# Mutating a nanobody against a GntR family regulator

The target is a GntR family transcriptional regulator from Parasphaerochaeta coccoides.

Target sequence: MLRIFYKKDERQLYTSSGKKNLLTVNSLTNQTYDLIKEDILTGRICWNERLDIPQLSERFGVSRSPIIKAIEKLEHENLVVIIPNKGSFVVCPTEKDINEAYEIRVMVEETNCELAFQKNREKLIKELDDIEQEKKRNREKGWNYDYMLYYDRLFHNAIASCADNQQLYKIYTSVRCQTDLFMSKSSITRNESIPIEYSHDTILENLKKEDLSSVLRLMRVHLRQNFNDSILALNKYLAKTKDM

Starting nanobody, numbered sequentially along the chain: QVQLQESGGGLVQAGGSLRLSCAASERLSSNYVMGWFRQGPGKEREFAAAINLSDGSTYYADSVKGRFTISRDNDKNTVYLQMNSLKPDDTAVYYCAARRDAGSFYGRLTYFYAYWGQGTQVTVSS

Predicted structure:
Amino acid sequence: MLRIFYKKDERQLYTSSGKKNLLTVNSLTNQTYDLIKEDILTGRICWNERLDIPQLSERFGVSRSPIIKAIEKLEHENLVVIIPNKGSFVVCPTEKDINEAYEIRVMVEETNCELAFQKNREKLIKELDDIEQEKKRNREKGWNYDYMLYYDRLFHNAIASCADNQQLYKIYTSVRCQTDLFMSKSSITRNESIPIEYSHDTILENLKKEDLSSVLRLMRVHLRQNFNDSILALNKYLAKTKDM
Amino acid sequence: QVQLQESGGGLVQAGGSLRLSCAASERLSSNYVMGWFRQGPGKEREFAAAINLSDGSTYYADSVKGRFTISRDNDKNTVYLQMNSLKPDDTAVYYCAARRDAGSFYGRLTYFYAYWGQGTQVTVSS
Repeated sequence: MLRIFYKKDERQLYTSSGKKNLLTVNSLTNQTYDLIKEDILTGRICWNERLDIPQLSERFGVSRSPIIKAIEKLEHENLVVIIPNKGSFVVCPTEKDINEAYEIRVMVEETNCELAFQKNREKLIKELDDIEQEKKRNREKGWNYDYMLYYDRLFHNAIASCADNQQLYKIYTSVRCQTDLFMSKSSITRNESIPIEYSHDTILENLKKEDLSSVLRLMRVHLRQNFNDSILALNKYLAKTKDM
Repeated sequence: QVQLQESGGGLVQAGGSLRLSCAASERLSSNYVMGWFRQGPGKEREFAAAINLSDGSTYYADSVKGRFTISRDNDKNTVYLQMNSLKPDDTAVYYCAARRDAGSFYGRLTYFYAYWGQGTQVTVSS
């Protein structure tokens, strides 16, 4: 679970006497990768937008090398496309891409719900309840797309973690990154609409009632709403680019 | 639920060093991120540094990179911010904060941090 981010151990804190090669290069590249990925998945760098390496270098206070390495990593994850002689660009999905990703996500998340309910029901309910209570406390600070994405991810990640299947978790995280990218433009439309996370309360209520059938149905509705928002965002994006 | 307590603030001359500490009232699980934020006079609260408790990954704002170092002790109950080469612009109230890890994407965003300390004043004189 999150093994990509677990490359360091405690010994690095004790190598101050000159052994720092693991702390300098990998940490800088990983930090740069995380920052660019955050911008992409939150929509701050949009579909088809060029990744301006000089601007990123200035913003992050790093040289070009860690940025280039970060971009290559993002390309391998299908979040960026590198076009020779033109640059690196955030992937823009097709309707087919969105359809296919959500077909997989529904299957994976239904299975996550089933396994979490079977294996870790009480732990799942406690963690989801804690997450939803925290969300409610923080909602008073203001509600925007970043809050919605953060708490949506916490909710679904908890279910995937409680499913207790590392191979399934890898599949979930891969498809989750794709659907997050596909929803990244929806922040423009959804900052002016009712946030979709309110359906998480209903899923949790049915988990507390131990009604798995309703949980699965509500998860499908929740994901269908995300799919529809992604398609709407794509259609609005395509309409704006034609008018240019 | 989780209470955070900062210590180590004070008055220091430009070019000097300070180490801030943040103690959590209970051991945080490995799926948390702890960070430091600061608010200078008349300014908005801004990110300074963060550490992911699961893998030890660190993140820094541009304004402190190379001068500040965030670290944790082995029990993960205390996080430190070593501040070197301090400048008058570093004068601020420094806040410790914690949030759940939803992925490395959220290390810099203030509004995701659910738990905050009361702050400790750092004043850098010329």

Every structure and effect described here comes from computational prediction, and none has been confirmed by experiment.

## p.Arg100Tyr

The CDR3 mutation p.Arg100Tyr is predicted to impair binding severely. In the starting design, Arg100 forms a salt bridge with the target's Glu134, lies against Ile131 and Leu154, and hydrogen bonds through its backbone to Tyr150. With tyrosine, no reliable complex emerges. A neutral ring probably cannot replace a long, flexible side chain with a charged tip. The starting design remains the baseline.

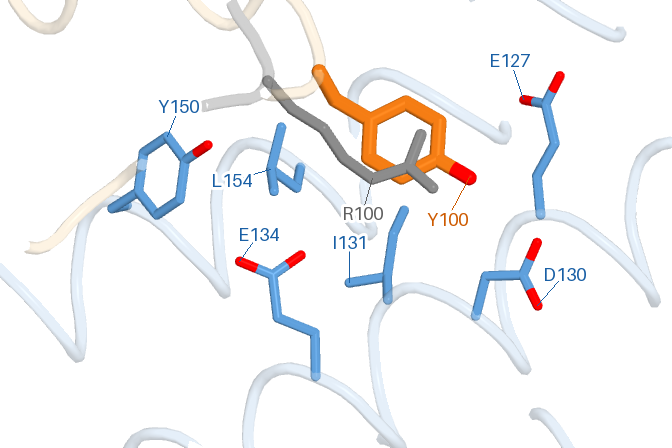
Binder mutation p.Arg100Tyr near Ile131, Glu134 and Leu154, with the old side chain in gray, the new one in orange and target residues in blue. Dashes in these pictures mark polar contacts in a single prediction; the description keeps to bonds found in a majority of the models.

## p.Tyr106Phe/p.Gly107Ile

Together, these CDR3 mutations are predicted to improve binding. Tyr106 rested on the target's Leu149, Tyr150 and Arg153. In a shifted pose, Phe106 trades Arg153 for Glu38, Thr42 and Asp146, and its backbone hydrogen bonds to Glu38. Ile107 has no consistent partner, whereas glycine grazed Glu38.

Dropping the hydroxyl may let the ring settle between target helices, while isoleucine may stiffen the loop, but neither can be credited alone. Both enter the baseline.

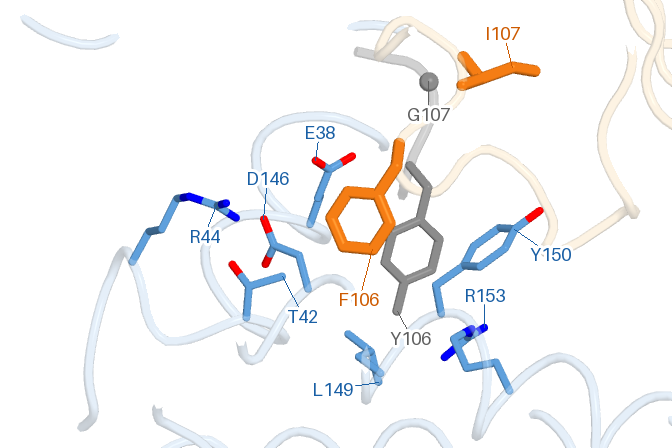
Binder mutations p.Tyr106Phe/p.Gly107Ile with the target's Glu38, Thr42, Leu149 and Tyr150.

## p.Arg100Trp

A large predicted loss of binding follows p.Arg100Trp. The baseline's Arg100 pairs with the target's Asp130 and still touches Ile131 and Leu154, but the tryptophan variant cannot be placed with confidence. As with tyrosine, the likely problem is a bulky, uncharged ring facing acidic residues. Arginine stays.

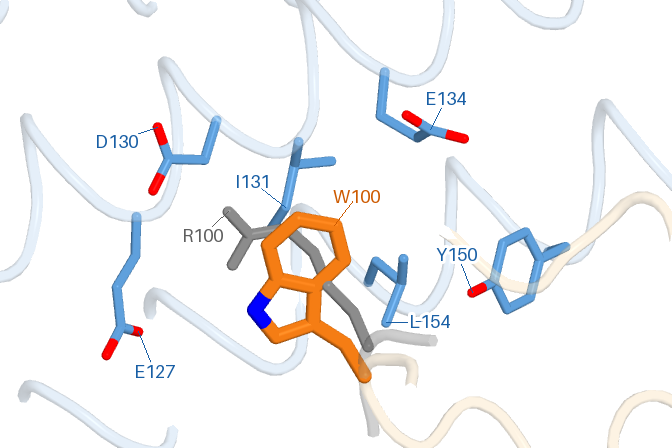
Binder mutation p.Arg100Trp among the target's Glu127, Asp130, Glu134 and Leu154.

## p.Tyr111Lys/p.Phe112Leu

This CDR3 pair is predicted to impair binding. Tyr111 lay against the target's Lys141 and Tyr147 and hydrogen bonded to the Gly142 backbone, and Lys111 keeps only Tyr147. Leu112 holds on to Tyr147 and Tyr150 but loses phenylalanine's contact with Asp146, and the pose shifts.

A new positive charge near the target's Lys141 could be unfavorable, although this variant cannot separate the two mutations. The baseline is unchanged.

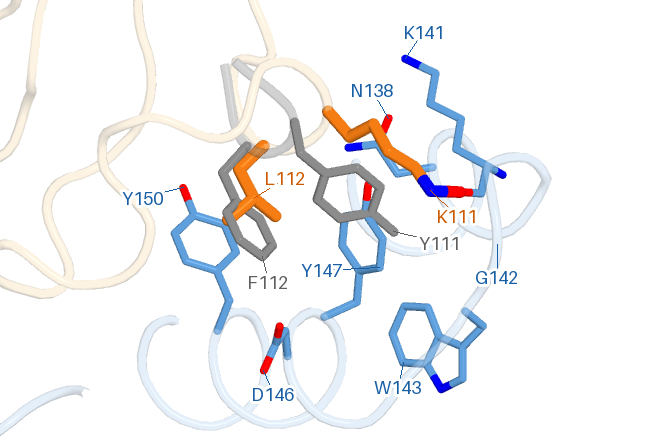
Binder mutations p.Tyr111Lys/p.Phe112Leu beside the target's Lys141, Tyr147 and Tyr150.

## p.Phe112Trp

On its own, p.Phe112Trp is predicted to impair binding sharply. Phe112 sits against the target's Asp146, Tyr147 and Tyr150, while tryptophan yields no dependable pose. Its fused rings may be too large for the space by these tyrosines, and it is not kept.

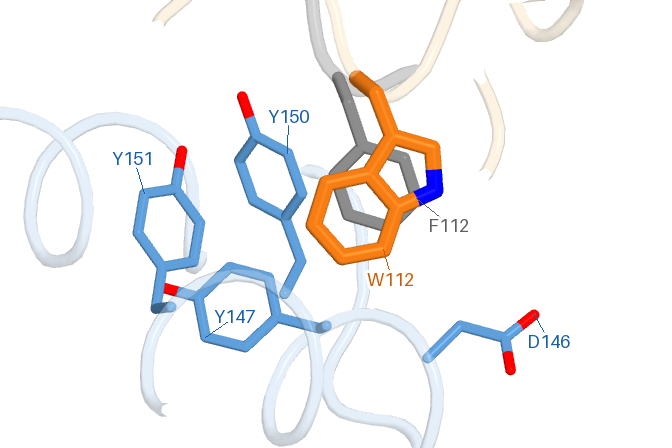
Binder mutation p.Phe112Trp, overlaid on the baseline pose, near the target's Asp146, Tyr147 and Tyr150.

## p.Phe105Leu

Binding is predicted to improve with p.Phe105Leu in CDR3. Phenylalanine touched the target's Glu38, Leu41, Leu149 and Arg153, and leucine retains just Leu149 and Arg153. The lost contacts do not explain the gain, though a compact, branched side chain may fit more comfortably against Leu149 and the hydrocarbon stem of Arg153. Leu105 joins the baseline.

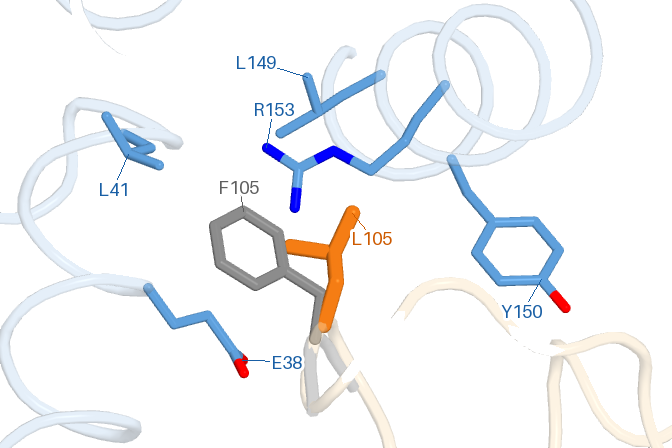
Binder mutation p.Phe105Leu with the target's Glu38, Leu41, Leu149 and Arg153.

## p.Ser104Asp/p.Leu105Gly

These neighboring CDR3 mutations are predicted to impair binding greatly. Ser104 hydrogen bonded to the target's Asp34, whereas Asp104 only brushes Glu38, Tyr150 and Arg153. Gly105 gives up leucine's packing on Leu149 and Arg153. As the pose moves, the binder's Arg100 also loses its salt bridge to Asp130.

Repulsion from the target's Asp34 and Glu38 is a plausible cause, as is the missing hydrophobic side chain. Neither mutation is carried forward.

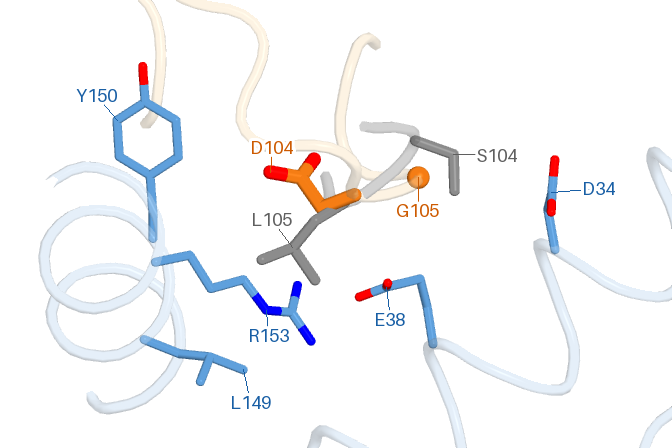
Binder mutations p.Ser104Asp/p.Leu105Gly near the target's Asp34, Glu38, Leu149 and Arg153.

## p.Tyr59Gly

In CDR2, p.Tyr59Gly is predicted to impair binding. Tyr59 makes only glancing contact with the target's Asp34 in this baseline, and glycine makes none that lasts. Yet the pose shifts, separating the binder's Lys65 from Leu28 and Leu105 from Leu149, and breaking the backbone bond from Phe106 to Glu38. A ring here may help orient the nanobody even when it contributes little direct contact. Tyr59 is retained.

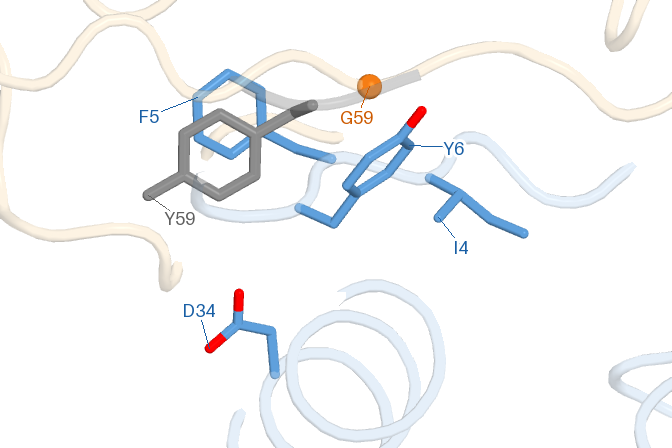
Binder mutation p.Tyr59Gly with the target's Ile4, Phe5, Tyr6 and Asp34.

## p.Leu105Met

The model predicts that p.Leu105Met impairs binding. Methionine keeps leucine's contacts with the target's Leu149 and Arg153 and also reaches Leu41. Elsewhere, the binder's Lys65 leaves Leu28, and Arg100 loses a salt bridge with Glu127. The extra reach apparently does not compensate, perhaps because an unbranched chain is more costly to hold in place. The baseline keeps leucine.

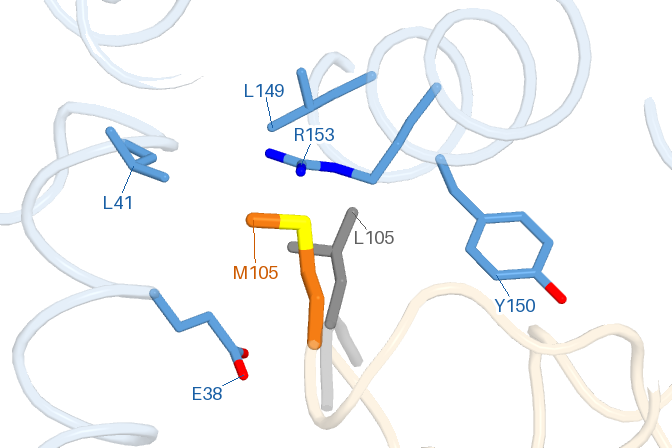
Binder mutation p.Leu105Met against the target's Leu41, Leu149 and Arg153.

## p.Tyr111Gln

Next, p.Tyr111Gln is predicted to improve binding. In this baseline, tyrosine hydrogen bonds to the backbone of the target's Asn138 and rests on Lys141 and Tyr147. Gln111 drops that packing and bonds to Asn138 through its own backbone.

The contacts offer no clear reason for the gain. A smaller, neutral polar residue may suit this edge of the site, without the charge that lysine brought. The variant becomes the baseline.

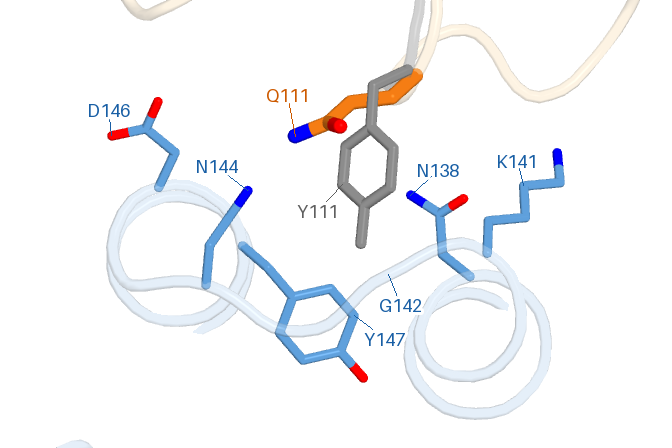
Binder mutation p.Tyr111Gln near the target's Asn138, Lys141 and Tyr147.

## p.Phe112Gln

One position along, p.Phe112Gln is predicted to impair binding heavily. Phenylalanine's packing on the target's Asp146, Tyr147 and Tyr150 gives way to a complex too uncertain to interpret. A polar amide is probably a poor substitute for a hydrophobic group against these aromatic rings. The baseline stands.

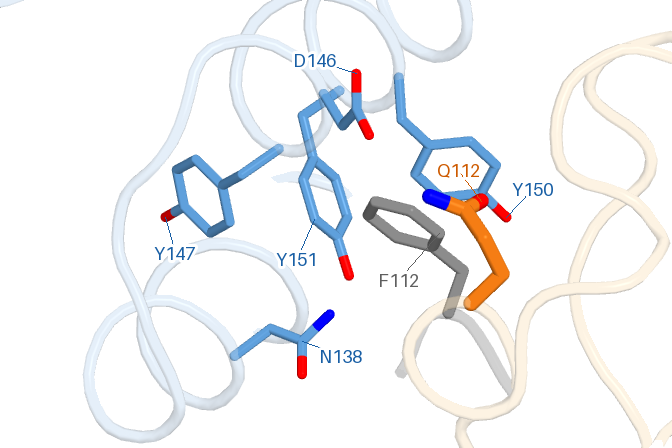
Binder mutation p.Phe112Gln, overlaid on the baseline pose, beside the target's Tyr147, Tyr150 and Tyr151.

## p.Leu105Phe/p.Phe112Ile

Predicted binding is much impaired by p.Leu105Phe/p.Phe112Ile. Phe105 adds the target's Lys37 and Leu41 to leucine's partners, while Ile112 keeps Tyr147 and Tyr150 but loses Asp146, and the pose shifts.

These contacts do not account for so large a drop. Restoring Phe105 reverses an earlier gain, and isoleucine's branch near the backbone may fit poorly, but their shares are unknown. Both are discarded.

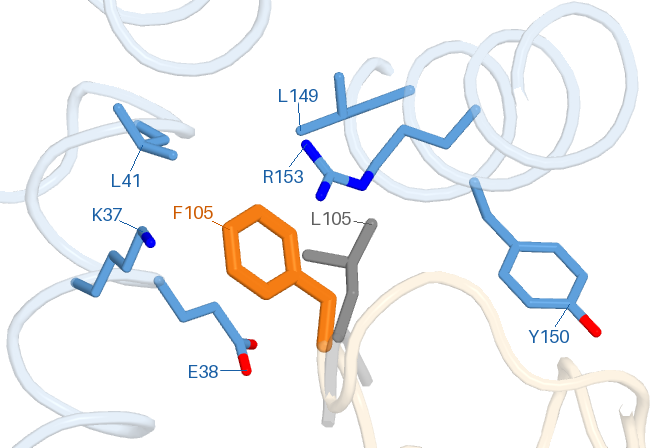
Binder mutation p.Leu105Phe from this pair, with the target's Lys37, Leu41, Leu149 and Arg153.

## p.Leu105Ala/p.Phe112Trp

This combination is predicted to impair binding substantially. Ala105 leaves the target's Leu149 and Arg153 and makes a backbone hydrogen bond to Tyr6. Trp112 touches Tyr147 and Tyr150 and bonds to the latter through its backbone, but loses Asp146. In the altered pose, the backbone bonds from the binder's Arg100 to Tyr150 and Phe106 to Glu38 disappear.

Shrinking position 105 evidently does not rescue tryptophan at 112, and the baseline is unchanged.

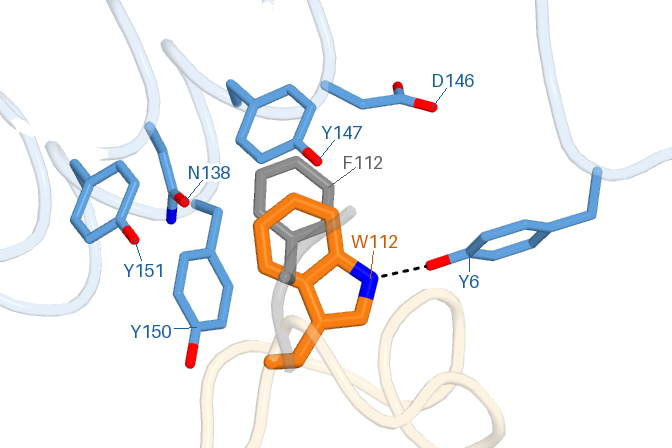
Binder mutation p.Phe112Trp from this pair, with the target's Tyr6, Tyr147 and Tyr150.

## p.Phe112Leu

By itself, p.Phe112Leu is predicted to improve binding. Leucine exchanges the target's Asp146 for Tyr151 while keeping Tyr147 and Tyr150, so its partners are now all aromatic. The pose adjusts, and the binder's Tyr59 engages Gln31 and Asp34, although Ser104 loses its hydrogen bond to Asp34.

Leucine's shape seems to suit this tyrosine cluster. That casts suspicion on Lys111 in the earlier pair, though the baseline was different then. Leu112 is carried forward.

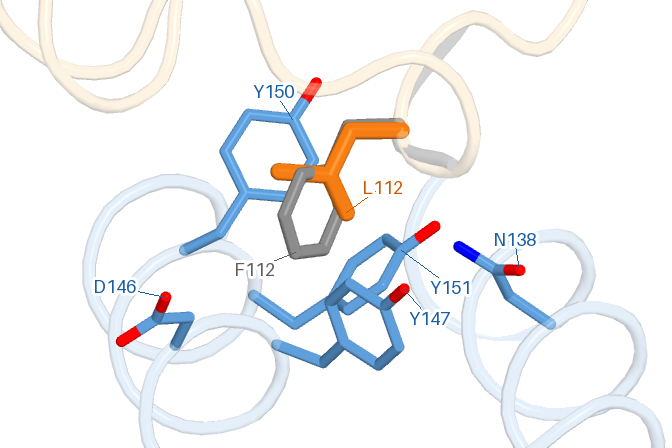
Binder mutation p.Phe112Leu among the target's Tyr147, Tyr150 and Tyr151.

## p.Tyr59His

Back in CDR2, p.Tyr59His is predicted to improve binding. Histidine preserves tyrosine's contact with the target's Gln31 and its hydrogen bond to Asp34, and adds Leu35. The binder's framework residue Lys65 gains hydrogen bonds to the backbone of the target's Phe60 and Gly61, while Ala114 leaves Glu134.

The smaller polar ring may let this side of the nanobody sit closer while providing support that glycine could not. His59 enters the baseline.

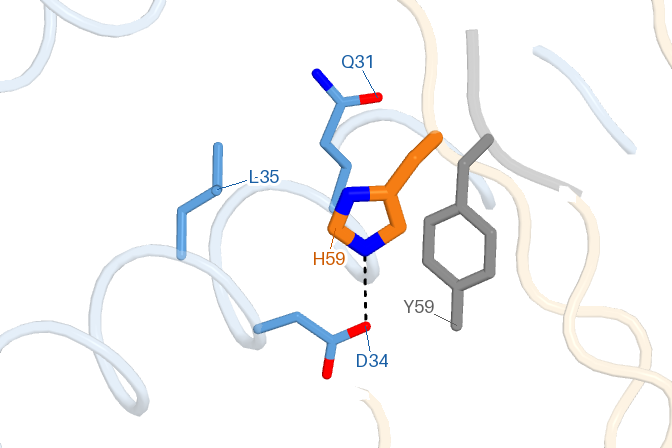
Binder mutation p.Tyr59His against the target's Gln31, Asp34 and Leu35.

## The resulting design

The best design carries p.Tyr59His/p.Phe105Leu/p.Tyr106Phe/p.Gly107Ile/p.Tyr111Gln/p.Phe112Leu. It is predicted to bind far better than the starting nanobody, and its interface is modelled with confidence.

Final sequence: QVQLQESGGGLVQAGGSLRLSCAASERLSSNYVMGWFRQGPGKEREFAAAINLSDGSTHYADSVKGRFTISRDNDKNTVYLQMNSLKPDDTAVYYCAARRDAGSLFIRLTQLYAYWGQGTQVTVSS

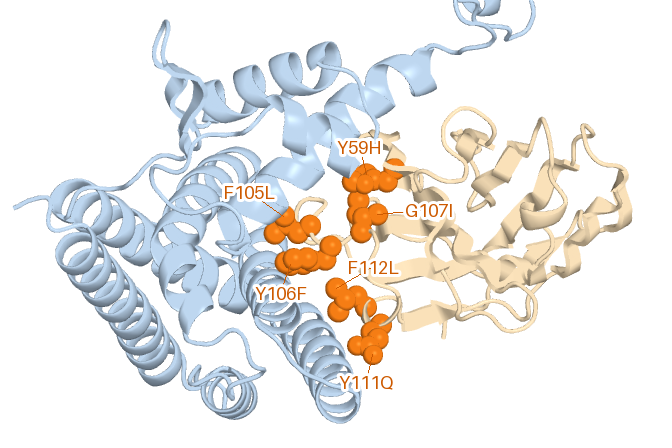
The final complex, with the target in pale blue, the binder in pale orange and side chains that differ from the start as orange spheres.

## What this target wants

The predictions favor a CDR3 that covers the helix bearing the target's Tyr147, Leu149, Tyr150 and Arg153 with well-fitted hydrophobic side chains. Leucine is preferred at binder positions 105 and 112. Phe106 reaches from this helix to Glu38 and Thr42, though it was only tested together with Ile107.

Around that core, the predictions favor polar partners. The binder's Arg100 serves the acidic patch of Glu127, Asp130 and Glu134, neutral Gln111 sits by Asn138 and Tyr147, and His59 hydrogen bonds to Asp34.

They argue against tyrosine or tryptophan at binder position 100, tryptophan or glutamine at 112, methionine or phenylalanine at 105, and glycine at 59. Asp104, Gly105, Ala105, Lys111 and Ile112 are also suspect, but appeared only in pairs. Across this site, fit appears to matter more than bulk, since swapping an aromatic residue for a suitable smaller one repeatedly improves predicted binding.